User: A lone methionine sits among the leucines, isoleucines and arginines of a helical site on a bacterial MerR family DNA-binding transcriptional regulator. What does a 77-residue minibinder need there?

The target: MNNPEKVSKENSSPTTESPARSYRIADLAKAYDITPRTIRFYEDQGMLAPLRKGRQRIFHERDHVRLRLILRGKRLGFSLAEVREIIDLYDVDAGGEKQLVHLLSKIDQRRISLEQQMKDIQDTLNDLKGVEKRVRKALKELREK

The starting binder: MKTKEEILKEILKKIKELRKLFKRYKKLAKEQGITPKEFEFGLRDNIFPFSNDKELKEIFEEMKKLIKEIFELYEEL

Backbone model:
Amino acid sequence: MNNPEKVSKENSSPTTESPARSYRIADLAKAYDITPRTIRFYEDQGMLAPLRKGRQRIFHERDHVRLRLILRGKRLGFSLAEVREIIDLYDVDAGGEKQLVHLLSKIDQRRISLEQQMKDIQDTLNDLKGVEKRVRKALKELREK
Amino acid sequence: MKTKEEILKEILKKIKELRKLFKRYKKLAKEQGITPKEFEFGLRDNIFPFSNDKELKEIFEEMKKLIKEIFELYEEL
């Protein structure tokens, strides 16, 4: 778990912390436990735009942030097209990333709240099964008189 | 002035209505989406828009009203 919320003092992936400004594809793949093929797919979709320095792809902090938001958006249930539109609306440098991550967190909290509301209504409907049975019995008895 | 039979029938009608609203509520809650425009407004205004949020809120309030009415009618028996 490399989520800051859950990791205490564990060693973290070396690629996300040291030299904070540039990354190779292998560094990012290892940091997020995904394949380089997955990262190239996001590049092909126009969601990541590494610089080419000779034959190497050089990913900077902007692409690191974009990759993190892509993976978080998928976890929250957004389609890939939705995630692309969200991150393309904002320059996801330092200031934009925090706002976007905050919004994604609020979206997730709303989904959890809706699930709780659905559970509460379902529990009430389950309780009402007994009421419904007694009402139907009473109605039948009135009609037999 | 309602008879006992009318109260019993009304309870069953309201339970049926509650089930119908809950089915609609579940469908809308699962279909929640956000457009880029709604996302932008959410960031600027600290508002968290969902495409169906107004309708979800309205249905939830109606379900709560029906539940209250069902139990009030049941207490009259």
């Amino acid at each position: 778990m490399n989520n800051p919320e859950k990791v205490s003092k564990e060693n973290s992936s070396p690629t996300t912390e040291s030299p904070a400004r540039s990354y190779r594809i292998a560094d990012l793949a290892k940091a997020y436990d995904i394949t380089p093929r997955t990262i190239r797919f996001y590049e092909d979709q126009g969601m990541l735009a590494p610089l080419r320095k000779g034959r190497q792809r050089i990913f900077h902090e902007r692409d690191h942030v974009r990759l993190r938001l892509i993976l978080r958006g998928k976890r929250l249930g957004f389609s890939l097209a939705e995630v692309r539109e969200i991150i393309d609306l904002y320059d996801v440098d330092a200031g934009g990333e925090k706002q976007l991550v905050h919004l994604l967190s609020k979206i997730d909290q709303r989904r959890i709240s809706l699930e709780q509301q659905m559970k509460d209504i379902q529990d009430t409907l389950n309780d009402l099964k007994g009421v419904e049975k007694r009402v139907r019995k009473a109605l039948k008895e009135l009609r037999e008189k | 002035m309602k008879t006992k039979e009318e109260i019993l029938k009304e309870i069953l009608k309201k339970i049926k209505e509650l089930r119908k609203l809950f089915k609609r509520y579940k469908k809308l809650a699962k279909e929640q989406g956000i457009t880029p425009k709604e996302f932008e407004f959410g960031l600027r205004d600290n508002i968290f828009p969902f495409s169906n949020d107004k309708e979800l809120k309205e249905i939830f309030e109606e379900m709560k009203k029906l539940i209250k009415e069902i139990f009030e009618l049941y207490e009259e028996l």

Expert: Every structure and change in binding described here is a computational prediction rather than an observation. At the start, binder helices 1 and 3 lie along the target from about Arg110 to Leu142, passing that methionine, Met118. Each step mutates the parent sequence, meaning the best binder so far, and is compared with it.

User: What does L8K+R19Y+L43Y+D53L do?

Expert: It underperforms badly in silico. The binder gives up Leu8's packing on target Val135, Ala138 and Leu139, along with salt bridges from Arg19 to target Glu132 and Asp53 to target Arg110. It docks differently, with Lys8 at target Gly77. The lost contacts probably help set its position.

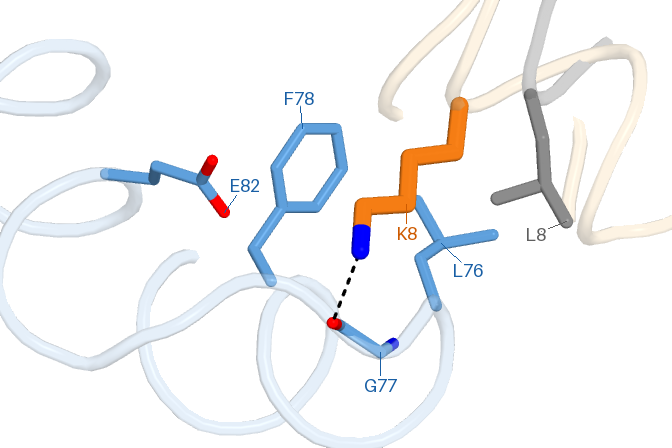
L8K near target Gly77 and Phe78, with the old side chain gray, the new one orange and target residues blue. Here and below, any dashes link polar atoms that lie close in one sampled model; the text follows the consensus of the predictions, so the two can differ.

User: And L8G+I34W+L56F+F71E?

Expert: This step underperforms in silico. In a shifted pose, binder Trp34 reaches target Ile107 and Arg111, but Gly8 only grazes the target and Glu71 loses Phe71's contact with target Leu128. Removing hydrophobic side chains, and putting flexible glycine in a helix, may outweigh the gain.

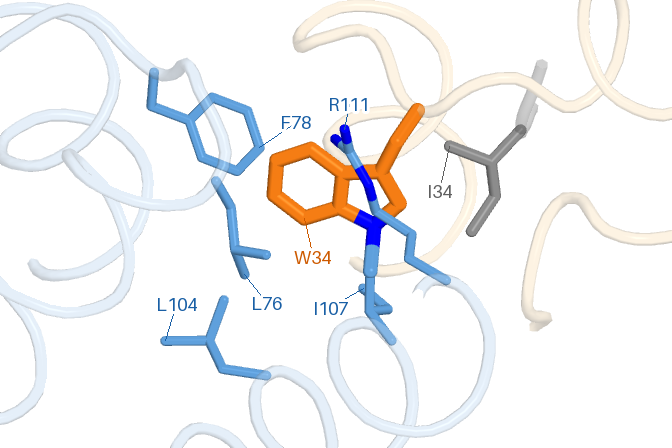
I34W beside target Ile107 and Arg111.

User: How about K4F+I67F?

Expert: In silico, the pair underperforms. Binder position 4 still meets target Leu142. On helix 3, Phe67 extends from target Thr124 to Leu128, while binder Phe71 loses that leucine, so the larger ring may simply displace a neighbour.

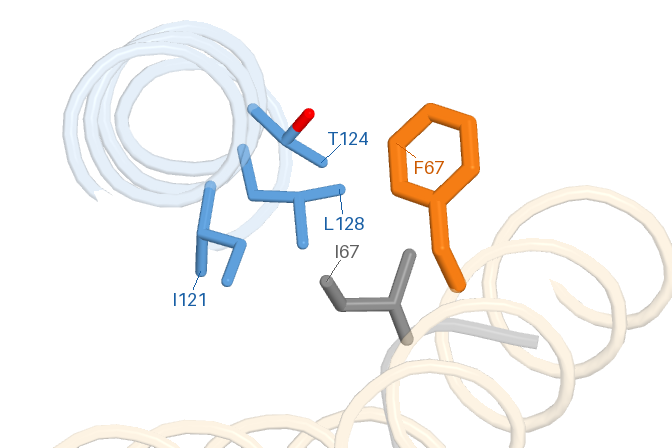
I67F with target Ile121, Thr124 and Leu128.

User: What comes of K4E+E5R?

Expert: It also underperforms in silico. Both new side chains, early in binder helix 1, rest against target Leu142, and binder Lys9 no longer sits near the like charge of target Arg143. These contacts don't explain the decline.

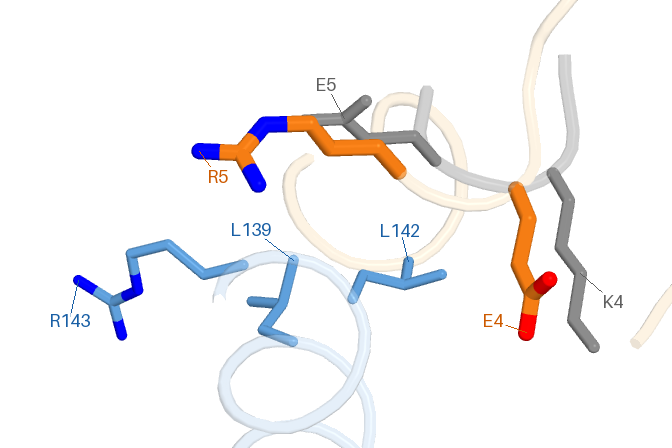
K4E+E5R near target Leu139, Leu142 and Arg143.

User: What about I15N+F60T?

Expert: It underperforms by a wide margin in silico. Binder Ile15 lies against target Glu132, and Phe60 against target Gln117 and Ile121. Their polar replacements hardly reach the target, and the binder shifts, suggesting that hydrophobic bulk matters at one or both positions.

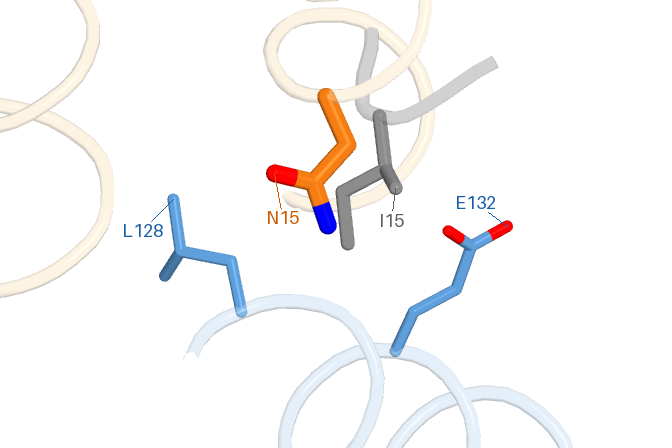
I15N beside target Leu128 and Glu132.

User: Does F39Y+L43Y change anything?

Expert: It comes out about level in silico, so the parent sequence stays. Neither original residue, both in binder helix 2, holds a steady contact. Tyr39 finds target Leu89 without evident benefit, and Tyr43 remains unengaged.

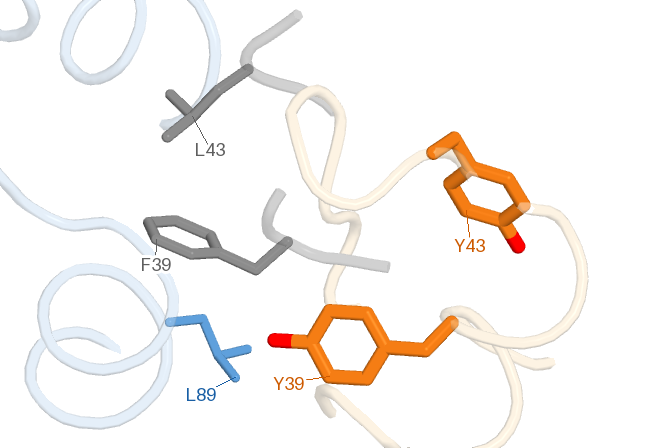
F39Y+L43Y with target Leu89.

User: How does F39L+F48L+F50W+F60P fare?

Expert: The parent sequence outperforms it in silico. The pose moves, Trp50 in the binder's loop loses Phe50's contacts with target Ile107 and Arg110, and Pro60 merely brushes target Gln117. Proline may also distort helix 3.

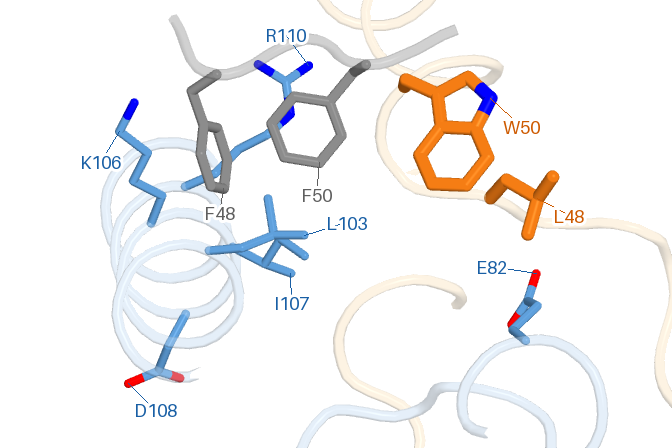
F48L+F50W near target Ile107, Asp108 and Arg110.

User: And R19F+L43I?

Expert: The result is roughly a tie in silico, and neither mutation is kept. Binder position 19 trades its salt bridge with target Glu132 for packing on Leu125, while binder Ile43 gains target Leu100 and Leu103. New hydrophobic contact may offset the lost charge pair.

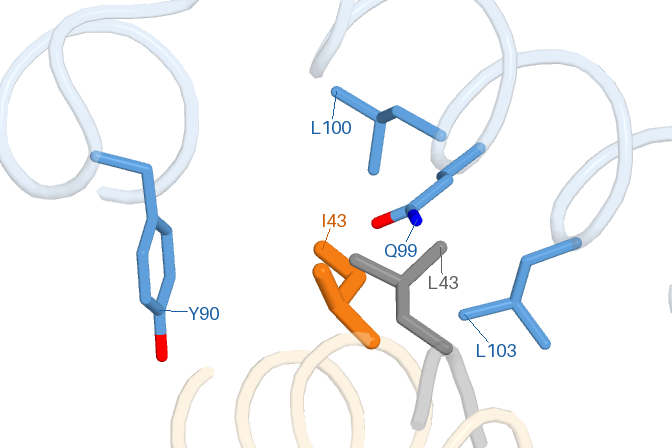
L43I beside target Leu100 and Leu103.

User: What happens with P36Q+F60Y?

Expert: This pair outperforms the parent sequence in silico, and both mutations carry forward. On binder helix 2, Gln36 meets target Ile107, where proline has no lasting contact. Tyr60 keeps an aromatic ring against target Gln117 and Ile121, and its hydroxyl may suit that partly polar surface. Either mutation could be responsible.

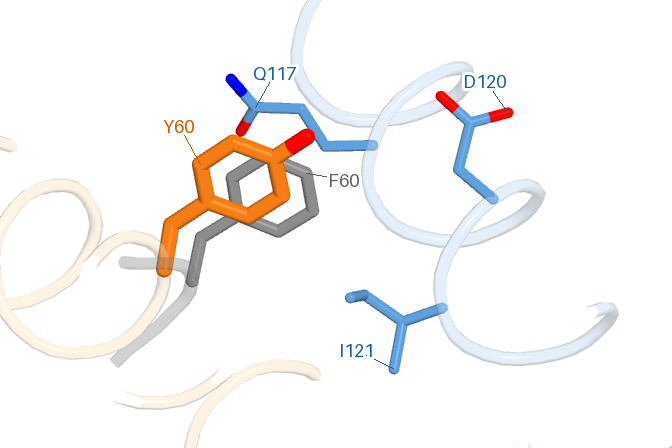
F60Y with target Gln117, Asp120 and Ile121.

User: From there, what does L12Y+R19Y+F22N+Y74Q do?

Expert: It underperforms heavily in silico. Binder Phe22 spans target Met118, Ile121, Gln122 and Leu125, whereas Asn22 retains only the leucine. Gln74 loses Tyr74's contact with target Val135 and hydrogen bond to Arg134. Binder Tyr19 replaces the salt bridge with a hydrogen bond, and the pose shifts. Lost aromatic packing is a plausible cause.

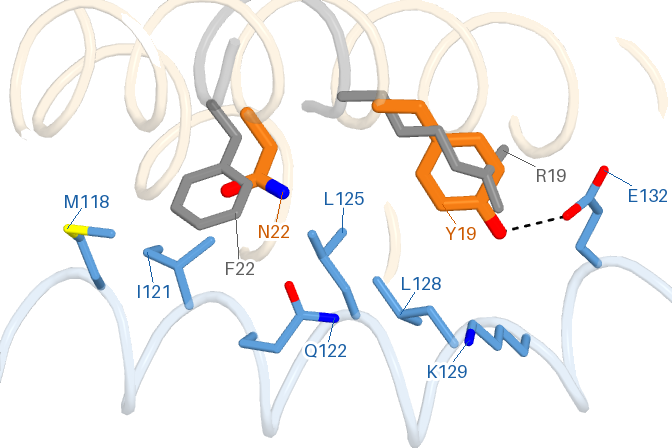
R19Y+F22N near target Met118, Leu125 and Glu132.

User: How about Y25F+A29V+Q32F+F50E?

Expert: In silico it outperforms, becoming the new parent sequence. Binder Phe25 gives up a hydrogen bond to target Gln117, but it and Val29 now cover target Leu114 as well as Met118. Where binder Gln32 only skims that leucine, Phe32 lies against target Arg110, Arg111 and Leu114, with a backbone hydrogen bond to Arg111. Binder Glu50 loses its predecessor's contacts. Broader hydrophobic coverage probably more than compensates, though no single mutation can take the credit.

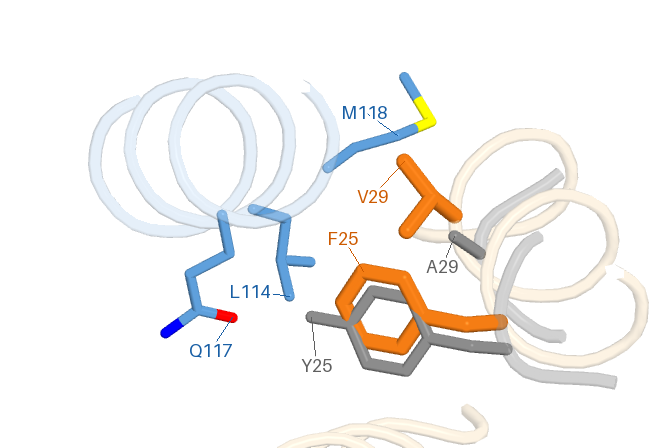
Y25F+A29V beside target Leu114, Gln117 and Met118.

User: What does N46L+K57D bring?

Expert: It underperforms in silico. Binder Leu46 gains target Leu69, and Asp57 forms a salt bridge with target Arg110, which Lys57 simply leans on. Both look favorable, so the cause is unclear, although binder Phe39 does lose target Leu100.

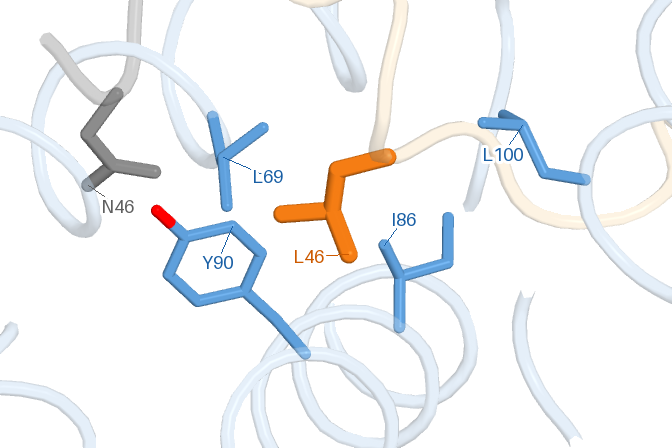
N46L with target Leu69, Ile86, Tyr90 and Leu100.

User: And L12F+I34M+F39L+N52K?

Expert: That combination underperforms in silico. Binder Phe12 adds target Leu139, but in a shifted pose Met34 loses target Ile107, and Leu39 loses Phe39's contacts with target Arg72, Leu100 and Leu103. Positions 34 and 39, idle at the start, may now be contributing.

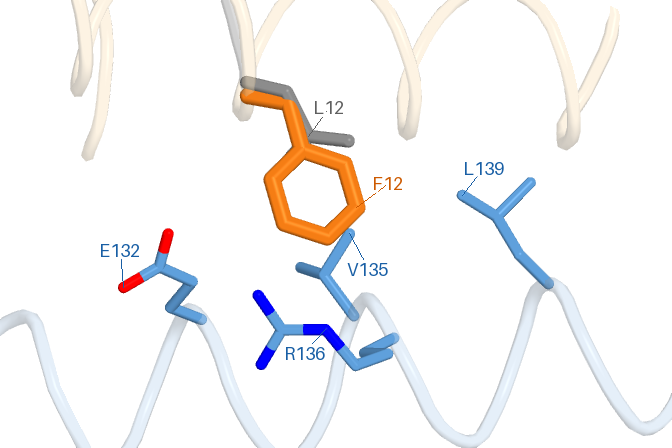
L12F among target Glu132, Val135, Arg136 and Leu139.

User: Where does F25A+F32Y+L43I+F48M land?

Expert: It underperforms the parent sequence in silico. Binder Ala25 keeps target Met118 but loses Leu114 and Gln117, while binder Tyr32 loses target Arg111. The pose moves, and thinner packing over this patch is a likely explanation.

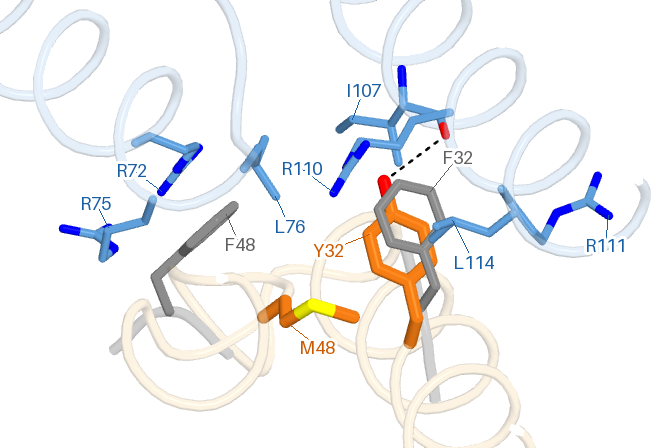
F32Y+F48M near target Leu76, Arg110, Arg111 and Leu114.

User: What about F25K+F39M+L43F+Y60R?

Expert: This step underperforms severely in silico. Binder Lys25 loses target Leu114 and Arg60 loses target Ile121, although Phe43 gains a patch around target Tyr32 and Arg68. Replacing aromatic rings with charges beside hydrophobic residues probably costs packing, and charges are hard to strip of water.

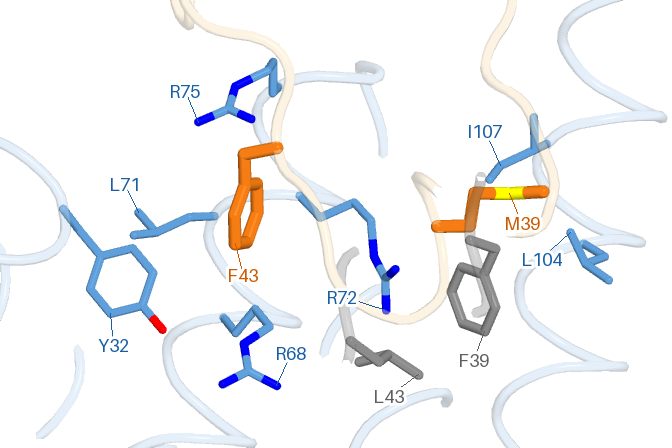
F39M+L43F with target Tyr32, Arg68, Arg72 and Leu104.

User: How does L12Y+F32Y+D53E+I70M do?

Expert: The parent sequence outperforms it in silico. Binder Tyr12 hydrogen-bonds to target Arg136, Tyr32 bonds to the backbone of target Ile107, and Glu53 keeps the salt bridge. However, binder positions 12 and 74 both lose target Val135, and Phe39 loses target Leu100. The new bonds may not repay that packing.

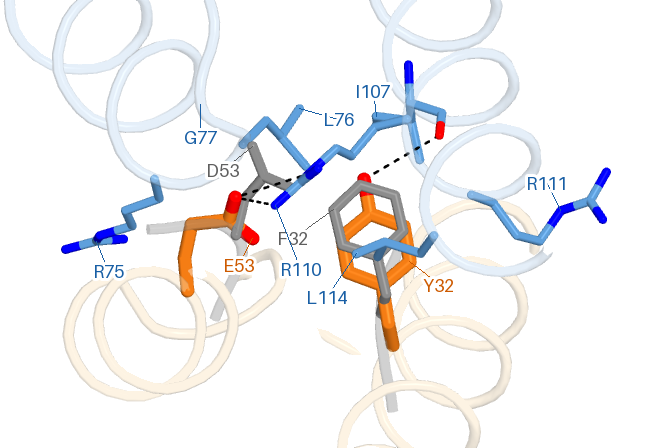
F32Y+D53E beside target Ile107, Arg110 and Arg111.

User: And F39M+S51K+D53A+F71Y?

Expert: It performs about the same in silico, leaving the parent sequence in place. Binder Met39 disengages, Ala53 cannot form the salt bridge to target Arg110, and Tyr71 keeps target Leu128. The Phe39 and Asp53 contacts may therefore be dispensable, unless the other mutations compensate.

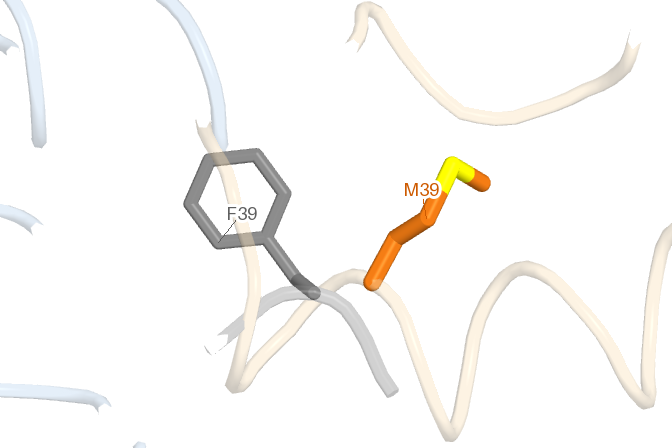
F39M, with no target residue close enough to draw.

User: Which design comes out best overall?

Expert: The one carrying Y25F+A29V+Q32F+P36Q+F50E+F60Y, which outperforms the start in silico and has a confidently predicted interface.

Its sequence: MKTKEEILKEILKKIKELRKLFKRFKKLVKEFGITQKEFEFGLRDNIFPESNDKELKEIYEEMKKLIKEIFELYEEL

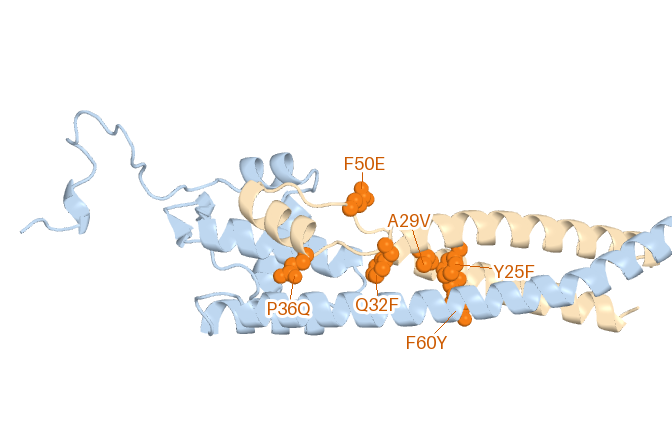
The final complex, with the target pale blue, the binder pale orange and side chains that differ from the start as orange spheres.

User: So what does this target want from a binder?

Expert: The predictions favor continuous hydrophobic packing along the target's helical face. At the center, that means aromatic rings at binder positions 22, 25 and 60, plus valine at 29, covering target Leu114 through Leu125. Binder Phe32 extends the cover to target Arg110 and Arg111. Toward the other end, binder Ile70 and Phe71 meet target Leu128, while binder Leu8, Leu12 and Tyr74 gather around target Val135, and Ile15 lies against target Glu132.

The salt bridges from binder Arg19 and Asp53 seem more negotiable: each disappears in a neutral step, though the step removing both fares far worse. Because the mutations come in groups, these assignments are inferences. The predictions argue against small, charged or helix-breaking replacements along the hydrophobic face, and against adding peripheral contacts or hydrogen bonds at the expense of existing packing.